# Shaping a nanobody against a bacterial SCP domain-containing protein

The target is a bacterial SCP domain-containing protein: MQSEWANRKLAPVFDEAIRQTINSLTVQPGSDEKINLTFKINNATAKPNYETEMLQMINTERQKRGLKPLVADPEMLQVARNHSQDMFAKGYFAHDDLEGKDPFDRMRAANIHFETAGENLALAQTVEIAHVNLMNSPGHRANILNPSFGRVGIGILDGGFYGLMISQEFRN

The starting binder is this nanobody, numbered sequentially rather than by an antibody scheme: QVQLQESGGGLVQAGGSLRLSCAASGNISNIFFMGWYRQAPGKEREFVAAIERSGRTNYADSVKGRFTISRDNAKNTVYLQMNSLKPEDTAVYYCASIDEDYWGQGTQVTVSS

The two are predicted to dock like this:
């Protein structure tokens, strides 16, 4: 049950010797796993340019496979940024927030309608590192390449030394 | 590695039906989407249909209502039932694992007018 990815990623973020290497943290889509961070960041800055770059990377992957490109979704952008900010501010990394709300609860609270939806999360030093690691993870890659999705909001907050907190919120 | 083997192609008259099969073998545990693409002469390969492990399906607009994708998890086989075939459906049909980039060798479907 414990995902291989979560186990693989715990040490790099929290171990000083490992901080000097490329690191990335993700949790499997749909997992109730929570990772406690050793830091909190209350005023991380949203990075719209990185959000746009990541969308372009996603759509490059989709175009290679004849899939419809995802369209930027301003409502999902807000959901994504809010969750990325909440994780930094409260020092956790998980799909469920500390009030027990899963991604679908947060989407519904924002009055967002969907037939199908998904979420990917990453904490990584660069957009490129995050993208590569998400694509190398079958569950995360499945969200990026889901033929039923048409829209995405990507919320990237810059935590400086601690990297970029990234939420990808997909819907049809 | 994953091997995908299509079968069921052939010649059929317009209005007819064919059923394609795609048997998957190897390490398939990480495949979330199986599907069908097609390529007509001189055209780009195009998406036809996909089925998730959960059973959710997705179809290209050009085939919606005429084609049905299904799966038999016990046999690791995906099927494409093609009804009301038109000459425009003539193509090589490829089975693919959309999320893992595995491709079959293709099977020819020819729809005569």
């Amino acid at each position: 049950m414990q995902s291989e990815w979560a186990n693989r990623k715990l040490a790099p973020v929290f171990d000083e010797a490992i901080r000097q290497t490329i690191n990335s943290l993700t949790v499997q889509p749909g997992s109730d796993e929570k990772i406690n961070l050793t830091f909190k960041i209350n005023n991380a800055t949203a990075k719209p340019n990185y959000e746009t770059e990541m969308l372009q990377m996603i759509n490059t992957e989709r175009q290679k496979r004849g899939l419809k490109p995802l369209v930027a979704d301003p409502e999902m952008l807000q959901v994504a940024r809010n969750h990325s900010q909440d994780m930094f501010a409260k020092g956790y990394f998980a799909h469920d927030d500390l009030e027990g709300k899963d991604p679908f609860d947060r989407m519904r609270a924002a009055n967002i309608h969907f037939e199908t939806a998904g979420e990917n999360l990453a904490l990584a030093q660069t957009v490129e590192i995050a993208h590569v690691n998400l694509m190398n993870s079958p569950g995360h890659r499945a969200n990026i390449l889901n033929p039923s999705f048409g829209r995405v909001g990507i919320g990237i907050l810059d935590g400086g030394f601690y990297g970029l907190m990234i939420s990808q919120e997909f819907r049809n | 590695q994953v091997q995908l083997q299509e079968s069921g192609g052939g010649l059929v008259q317009a209005g007819g039906s064919l059923r394609l099969s795609c048997a998957a073998s190897g390490n398939i545990s990480n495949i979330f989407f199986m599907g069908w693409y097609r390529q007509a002469p001189g055209k780009e390969r195009e998406f036809v249909a996909a089925i998730e492990r959960s059973g959710r399906t997705n179809y290209a607009d050009s085939v919606k209502g005429r084609f049905t994708i299904s799966r038999d998890n016990a046999k690791n086989t995906v099927y494409l039932q093609m009804n009301s075939l038109k000459p425009e459906d003539t193509a090589v049909y490829y089975c693919a694992s959309i999320d893992e980039d595995y491709w079959g060798q293709g099977t020819q479907v020819t729809v005569s007018s």

All structures and binding effects described here are computed, not measured.

## CDR1 and CDR2

Step 1 mutates the binder's Phe32, in CDR1, to His. The variant is predicted to be a better binder than the starting design. Phe32 lies against Pro138, Gly139 and Ala142 on a target helix, whereas His32 keeps only Ala142. A smaller, more polar ring may suit this spot, though the contacts alone do not explain the gain. The variant becomes the incumbent, the best design so far, on which the next mutation is made.

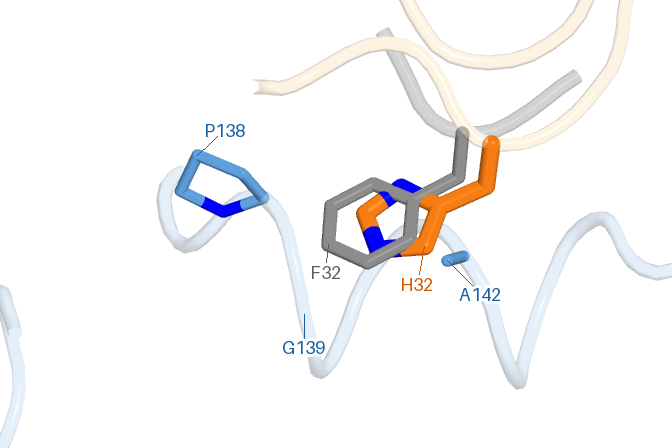
Phe32 to His beside target Pro138, Gly139 and Ala142, with the old side chain gray, the new one orange and target residues blue. The close-ups each come from a single predicted structure, whose polar contacts are dashed; the text follows the consensus of the predictions, so the two can differ.

Step 2 changes Asn58, in CDR2, to Thr. Compared with the incumbent, this is predicted to enhance affinity. Both side chains rest on target Pro147, and threonine adds a hydrogen bond to target Ser148. Its compact pairing of a methyl and a hydroxyl may suit a site where a proline ring adjoins polar groups. Thr58 is carried forward.

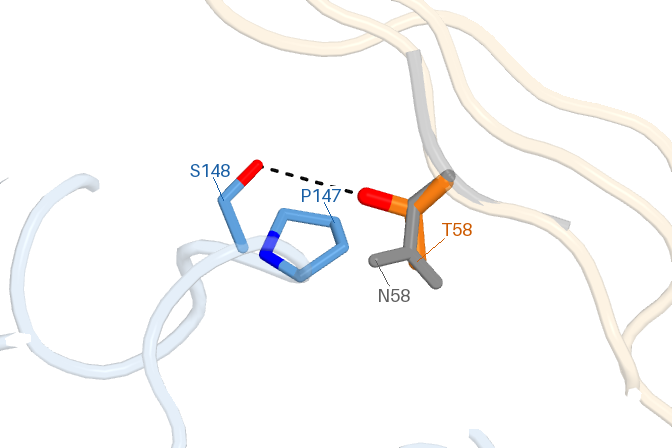
Asn58 to Thr, with target Pro147 and Ser148.

Step 3 takes nearby Arg56 to Ile, and the computed verdict on binding is about even. Arginine forms a salt bridge with target Glu115 and leans on Thr116. Isoleucine only grazes target Thr116 and Ser148, and the binder's Thr58 loses its hydrogen bond to Ser148. The salt bridge seems to be worth little, as often happens when water competes for the charges. The incumbent keeps Arg56.

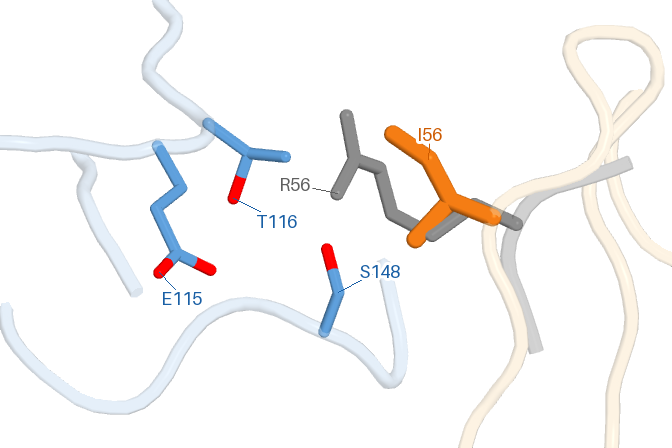
Arg56 to Ile, with target Glu115, Thr116 and Ser148.

## The acidic stretch of CDR3

Step 4 combines Glu100 to Ile with Asp101 to Asn. Relative to the incumbent, the pair makes the modelled interaction far weaker. Beforehand, Glu100 only brushes target Pro138 and Arg141, while Asp101 forms a salt bridge with target Arg65. The variant cannot be placed reliably on the target, so its contacts are unknown. Removing negative charge near these arginines is a plausible cause, but neither mutation can be blamed alone. Both are dropped.

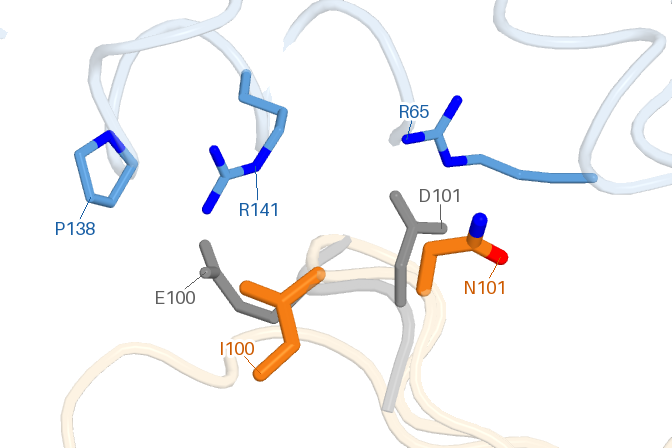
Glu100 to Ile and Asp101 to Asn, with target Arg65, Pro138 and Arg141.

## CDR2 and CDR3 along the target's helix and loops

Step 5 pairs Glu52 to Ser with Arg56 to Ile, both in CDR2. This variant is expected to bind the target better than the incumbent. Glu52 skims target Asn146, and Ser52 makes no lasting contact. Ile56 gives up the salt bridge to target Glu115 but sits against Thr116. The binder's Thr58 loses its earlier hydrogen bond to target Ser148, although it bonds to that residue's backbone in the new design.

Because Ile56 alone changes little, the gain points to Ser52, by itself or together with Ile56. It may help to remove a charge that has no partner at the interface. Both mutations join the incumbent.

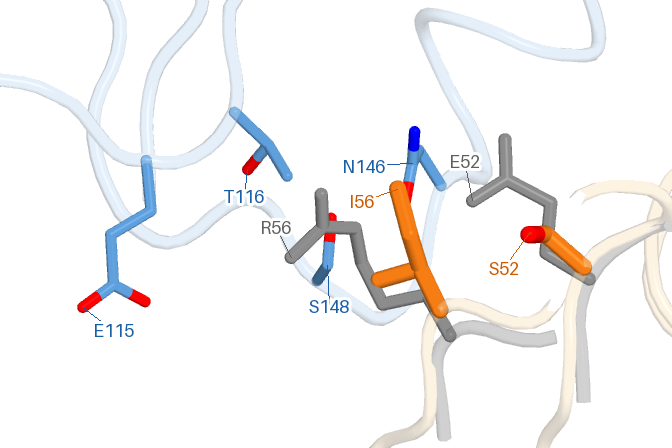
Glu52 to Ser and Arg56 to Ile, with target Glu115, Thr116, Asn146 and Ser148.

Step 6 changes Asp99, in CDR3, to Thr, which is predicted to reduce affinity. Threonine retains the hydrogen bond from its backbone to target Arg141 and the contact with Leu145, and it also reaches Ala142. Elsewhere, however, binder Glu100 loses the salt bridge it makes to target Arg141 in the incumbent, and binder Asn30 leaves target Pro138. These losses may outweigh the local gain. Asp99 stays.

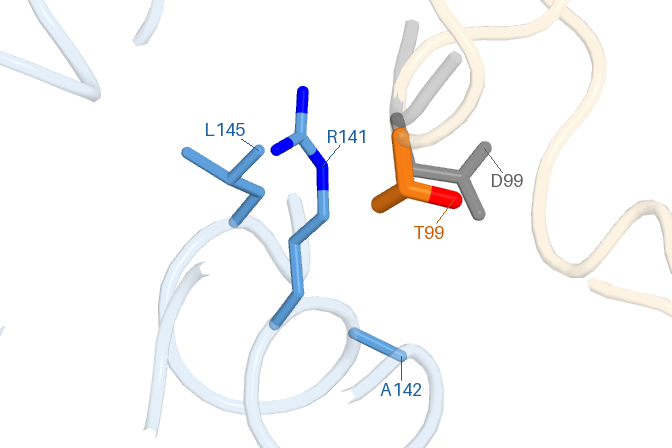
Asp99 to Thr, with target Arg141, Ala142 and Leu145.

Step 7 returns Thr58 to Asn in CDR2, and the computed verdict is that binding worsens. Asparagine still meets target Pro147 and hydrogen bonds to Ser148, but no longer to its backbone. Binder His32, which touches target Pro138 in the incumbent, loses that contact, and binder Ile56 leaves target Thr116, while framework Phe47 gains target Gly66. A bond to Ser148 is apparently not enough, and threonine's shape may seat the binder better. Thr58 is retained.

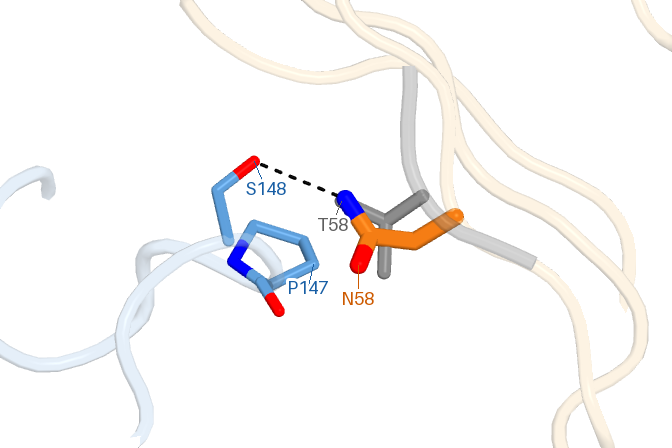
Thr58 to Asn, with target Pro147 and Ser148.

Step 8 mutates Asp99 to Gly and Asp101 to Gly in CDR3. Together they make the predicted interaction much weaker than the incumbent's. Gly99 lacks the backbone hydrogen bond to target Arg141 and only grazes Arg65, Arg141 and Leu145. Gly101 offers no steady contact in place of the salt bridge to Arg65, and binder Ile98 comes away from target Leu67. Lost charge and a floppier loop could both contribute. Neither mutation is kept.

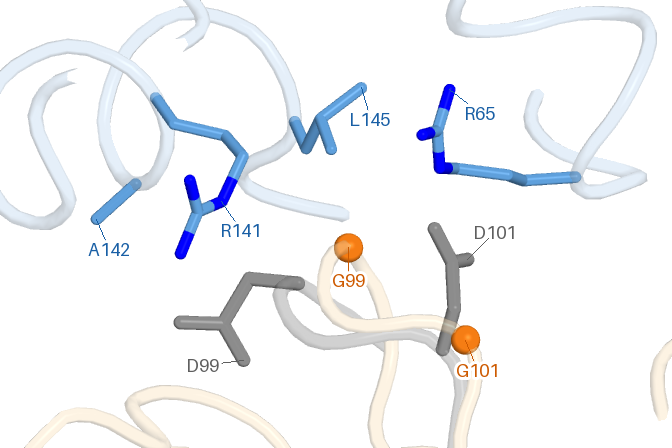
Asp99 to Gly and Asp101 to Gly, with target Arg65, Arg141, Ala142 and Leu145.

## Around target Pro147 and Arg65

Step 9 joins Phe33 to Tyr, in CDR1, with Thr58 to Asn. The variant is modelled as a far worse binder than the incumbent. Tyr33 keeps phenylalanine's contacts with target Ala142, Asn146 and Pro147, adding hydrogen bonds to Asn146 and the Ala142 backbone. Asn58 stays on target Pro147 and bonds to its backbone instead of Ser148's. As in step 7, binder His32 and Ile56 lose target Pro138 and Thr116, respectively. Asn58 is already unfavorable alone, so tyrosine's share is uncertain from this pair. Both are discarded.

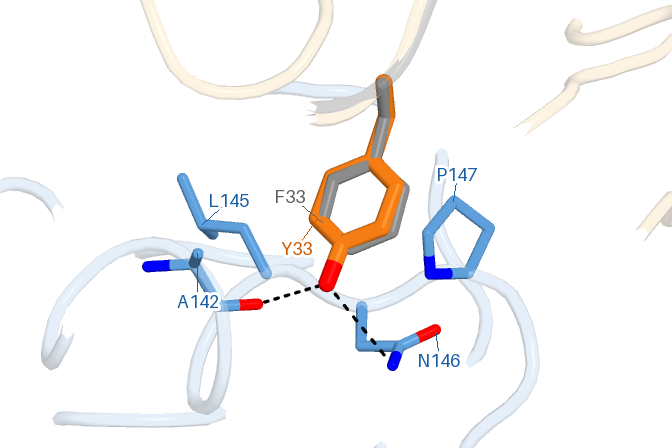
Phe33 to Tyr, with target Ala142, Leu145, Asn146 and Pro147.

Step 10 changes Asp101, in CDR3, to Gln. Compared with the incumbent, this is expected to reduce affinity sharply. Glutamine still lies against target Arg65, but a neutral amide cannot form aspartate's salt bridge. Binder Asp99 also loses target Leu145. This single mutation suggests that Arg65 needs a short, negatively charged partner, and Asp101 remains.

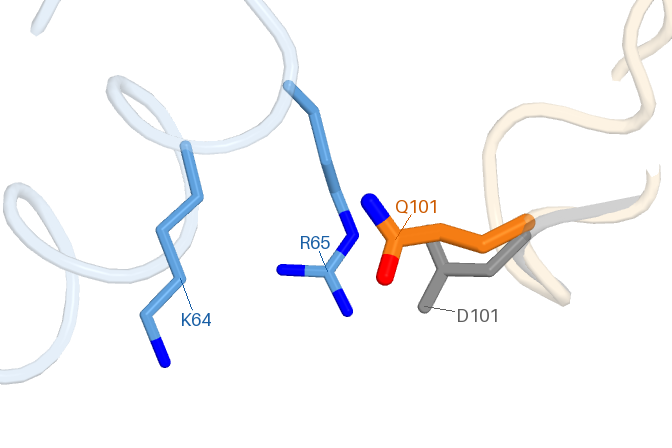
Asp101 to Gln, with target Lys64 and Arg65.

Step 11 makes Phe33 to Tyr alone, and the predicted verdict is poorer binding. The ring again covers target Ala142, Asn146 and Pro147, with added hydrogen bonds to Asn146 and the Ala142 backbone, while binder His32 loses target Pro138. A hydroxyl must shed water and find room to enter an interface, and the new bonds may not repay that cost. The setback is smaller than in step 9, suggesting that both mutations contribute there. Phe33 stays.

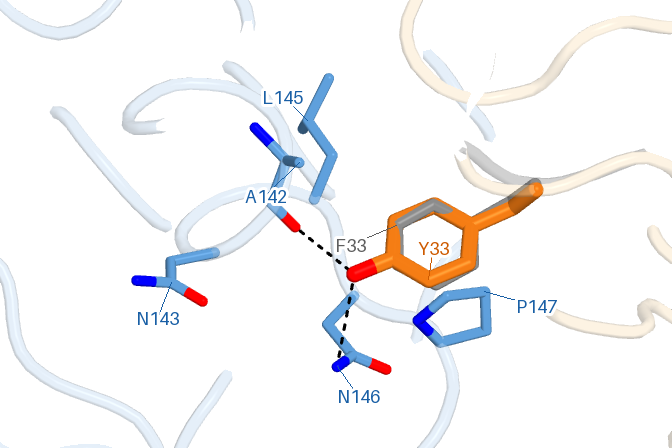
Phe33 to Tyr, with target Ala142, Asn143, Leu145, Asn146 and Pro147.

Step 12 takes Phe33 to Ile, which makes the computed interaction far weaker than the incumbent's. Isoleucine touches the same target residues, Ala142, Asn146 and Pro147. Binder Phe47 gains target Pro147, and binder Asp99 loses target Leu145. These shifts hardly explain so large a drop, but a branched side chain may cover this surface less snugly than a flat ring. The mutation is set aside.

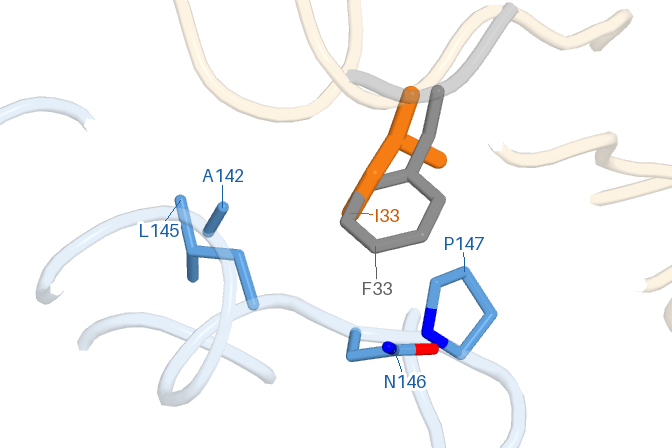
Phe33 to Ile, with target Ala142, Leu145, Asn146 and Pro147.

## CDR3 at target Arg141 and CDR2 at target Ser148

Step 13 mutates the binder's Asp99 to Arg. The variant is predicted to be a much poorer binder than the incumbent. Asp99 bonds through its backbone to target Arg141 and rests on Leu145, but with arginine no dependable bound arrangement emerges. A long, positive side chain near Arg141 could bring both repulsion and crowding. The incumbent stands.

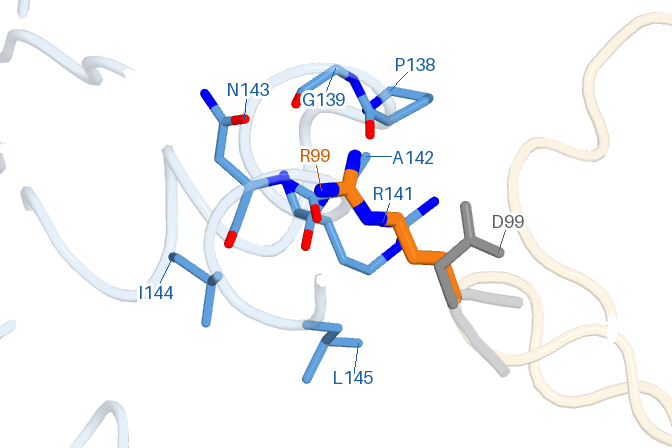
Asp99 to Arg, with the variant laid onto the earlier design's pose near target Pro138, Arg141, Ala142 and Leu145.

Step 14 changes Asp99 to Gln, which is expected to reduce affinity greatly. Glutamine keeps the backbone bond to target Arg141 and the Leu145 contact. It also bonds to the target's Ala142 backbone and touches Ala142, Asn146 and Pro147, while binder Phe47 gains target Gly66. Yet binder Asn30 and His32 both lose target Pro138, and His32 loses Ala142 too. The longer, uncharged side chain may win its contacts at CDR1's expense. Asp99 is retained.

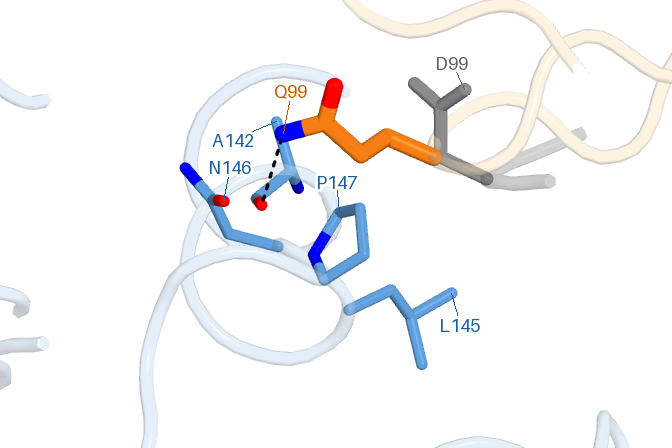
Asp99 to Gln, with target Ala142, Leu145, Asn146 and Pro147.

Step 15 takes Thr58, in CDR2, to Gly, and the computed verdict is far worse binding. Threonine sits on target Pro147 and bonds to the Ser148 backbone, whereas the glycine variant's placement is too uncertain to assign contacts. Removing the side chain probably takes away that support and may loosen the binder's backbone. The mutation is dropped.

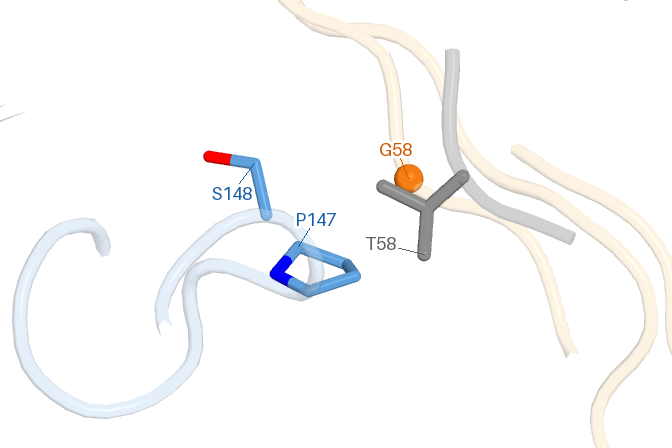
Thr58 to Gly, with target Pro147 and Ser148.

## The whole interface

The best design is the incumbent from step 5. It carries Phe32 to His, Glu52 to Ser, Arg56 to Ile and Asn58 to Thr, and is predicted to bind far better than the start, with a confidently modelled interface.

Its sequence is: QVQLQESGGGLVQAGGSLRLSCAASGNISNIHFMGWYRQAPGKEREFVAAISRSGITTYADSVKGRFTISRDNAKNTVYLQMNSLKPEDTAVYYCASIDEDYWGQGTQVTVSS

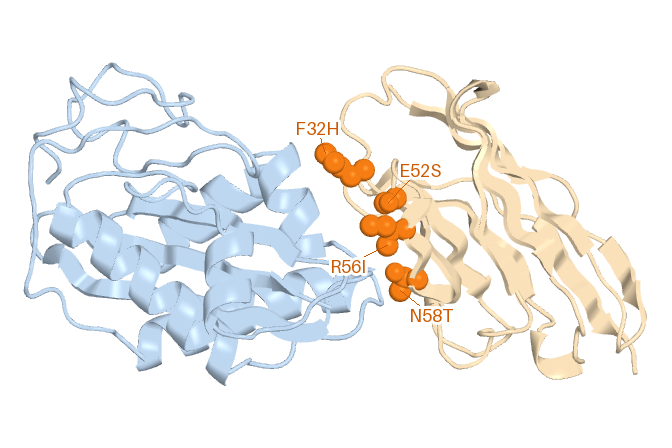
The final complex, with the target pale blue, the binder pale orange and side chains that differ from the start as orange spheres.

The predictions favor a binder that combines close packing around target Ala142 and Pro147 with an acidic CDR3. For packing, they prefer phenylalanine's plain ring at binder position 33, threonine at 58 and histidine over phenylalanine at 32. In CDR3, they favor Asp101 paired with target Arg65 and Asp99 beside target Arg141 and Leu145. Binder Glu100 also pairs with Arg141, though it is never mutated alone. In CDR2, uncharged Ser52 and Ile56 together are preferred to the original charged pair.

The binder's framework adds contacts whose importance is untested: Tyr37 with target Arg65, Phe47 with target Leu67 and Asp61 with target Lys68.

The predictions disfavor neutralizing or reversing the charge of the CDR3 aspartates, tyrosine or isoleucine at binder position 33, and asparagine or glycine at 58. They also weigh against extra local contacts that come with CDR1 losing its hold on target Pro138.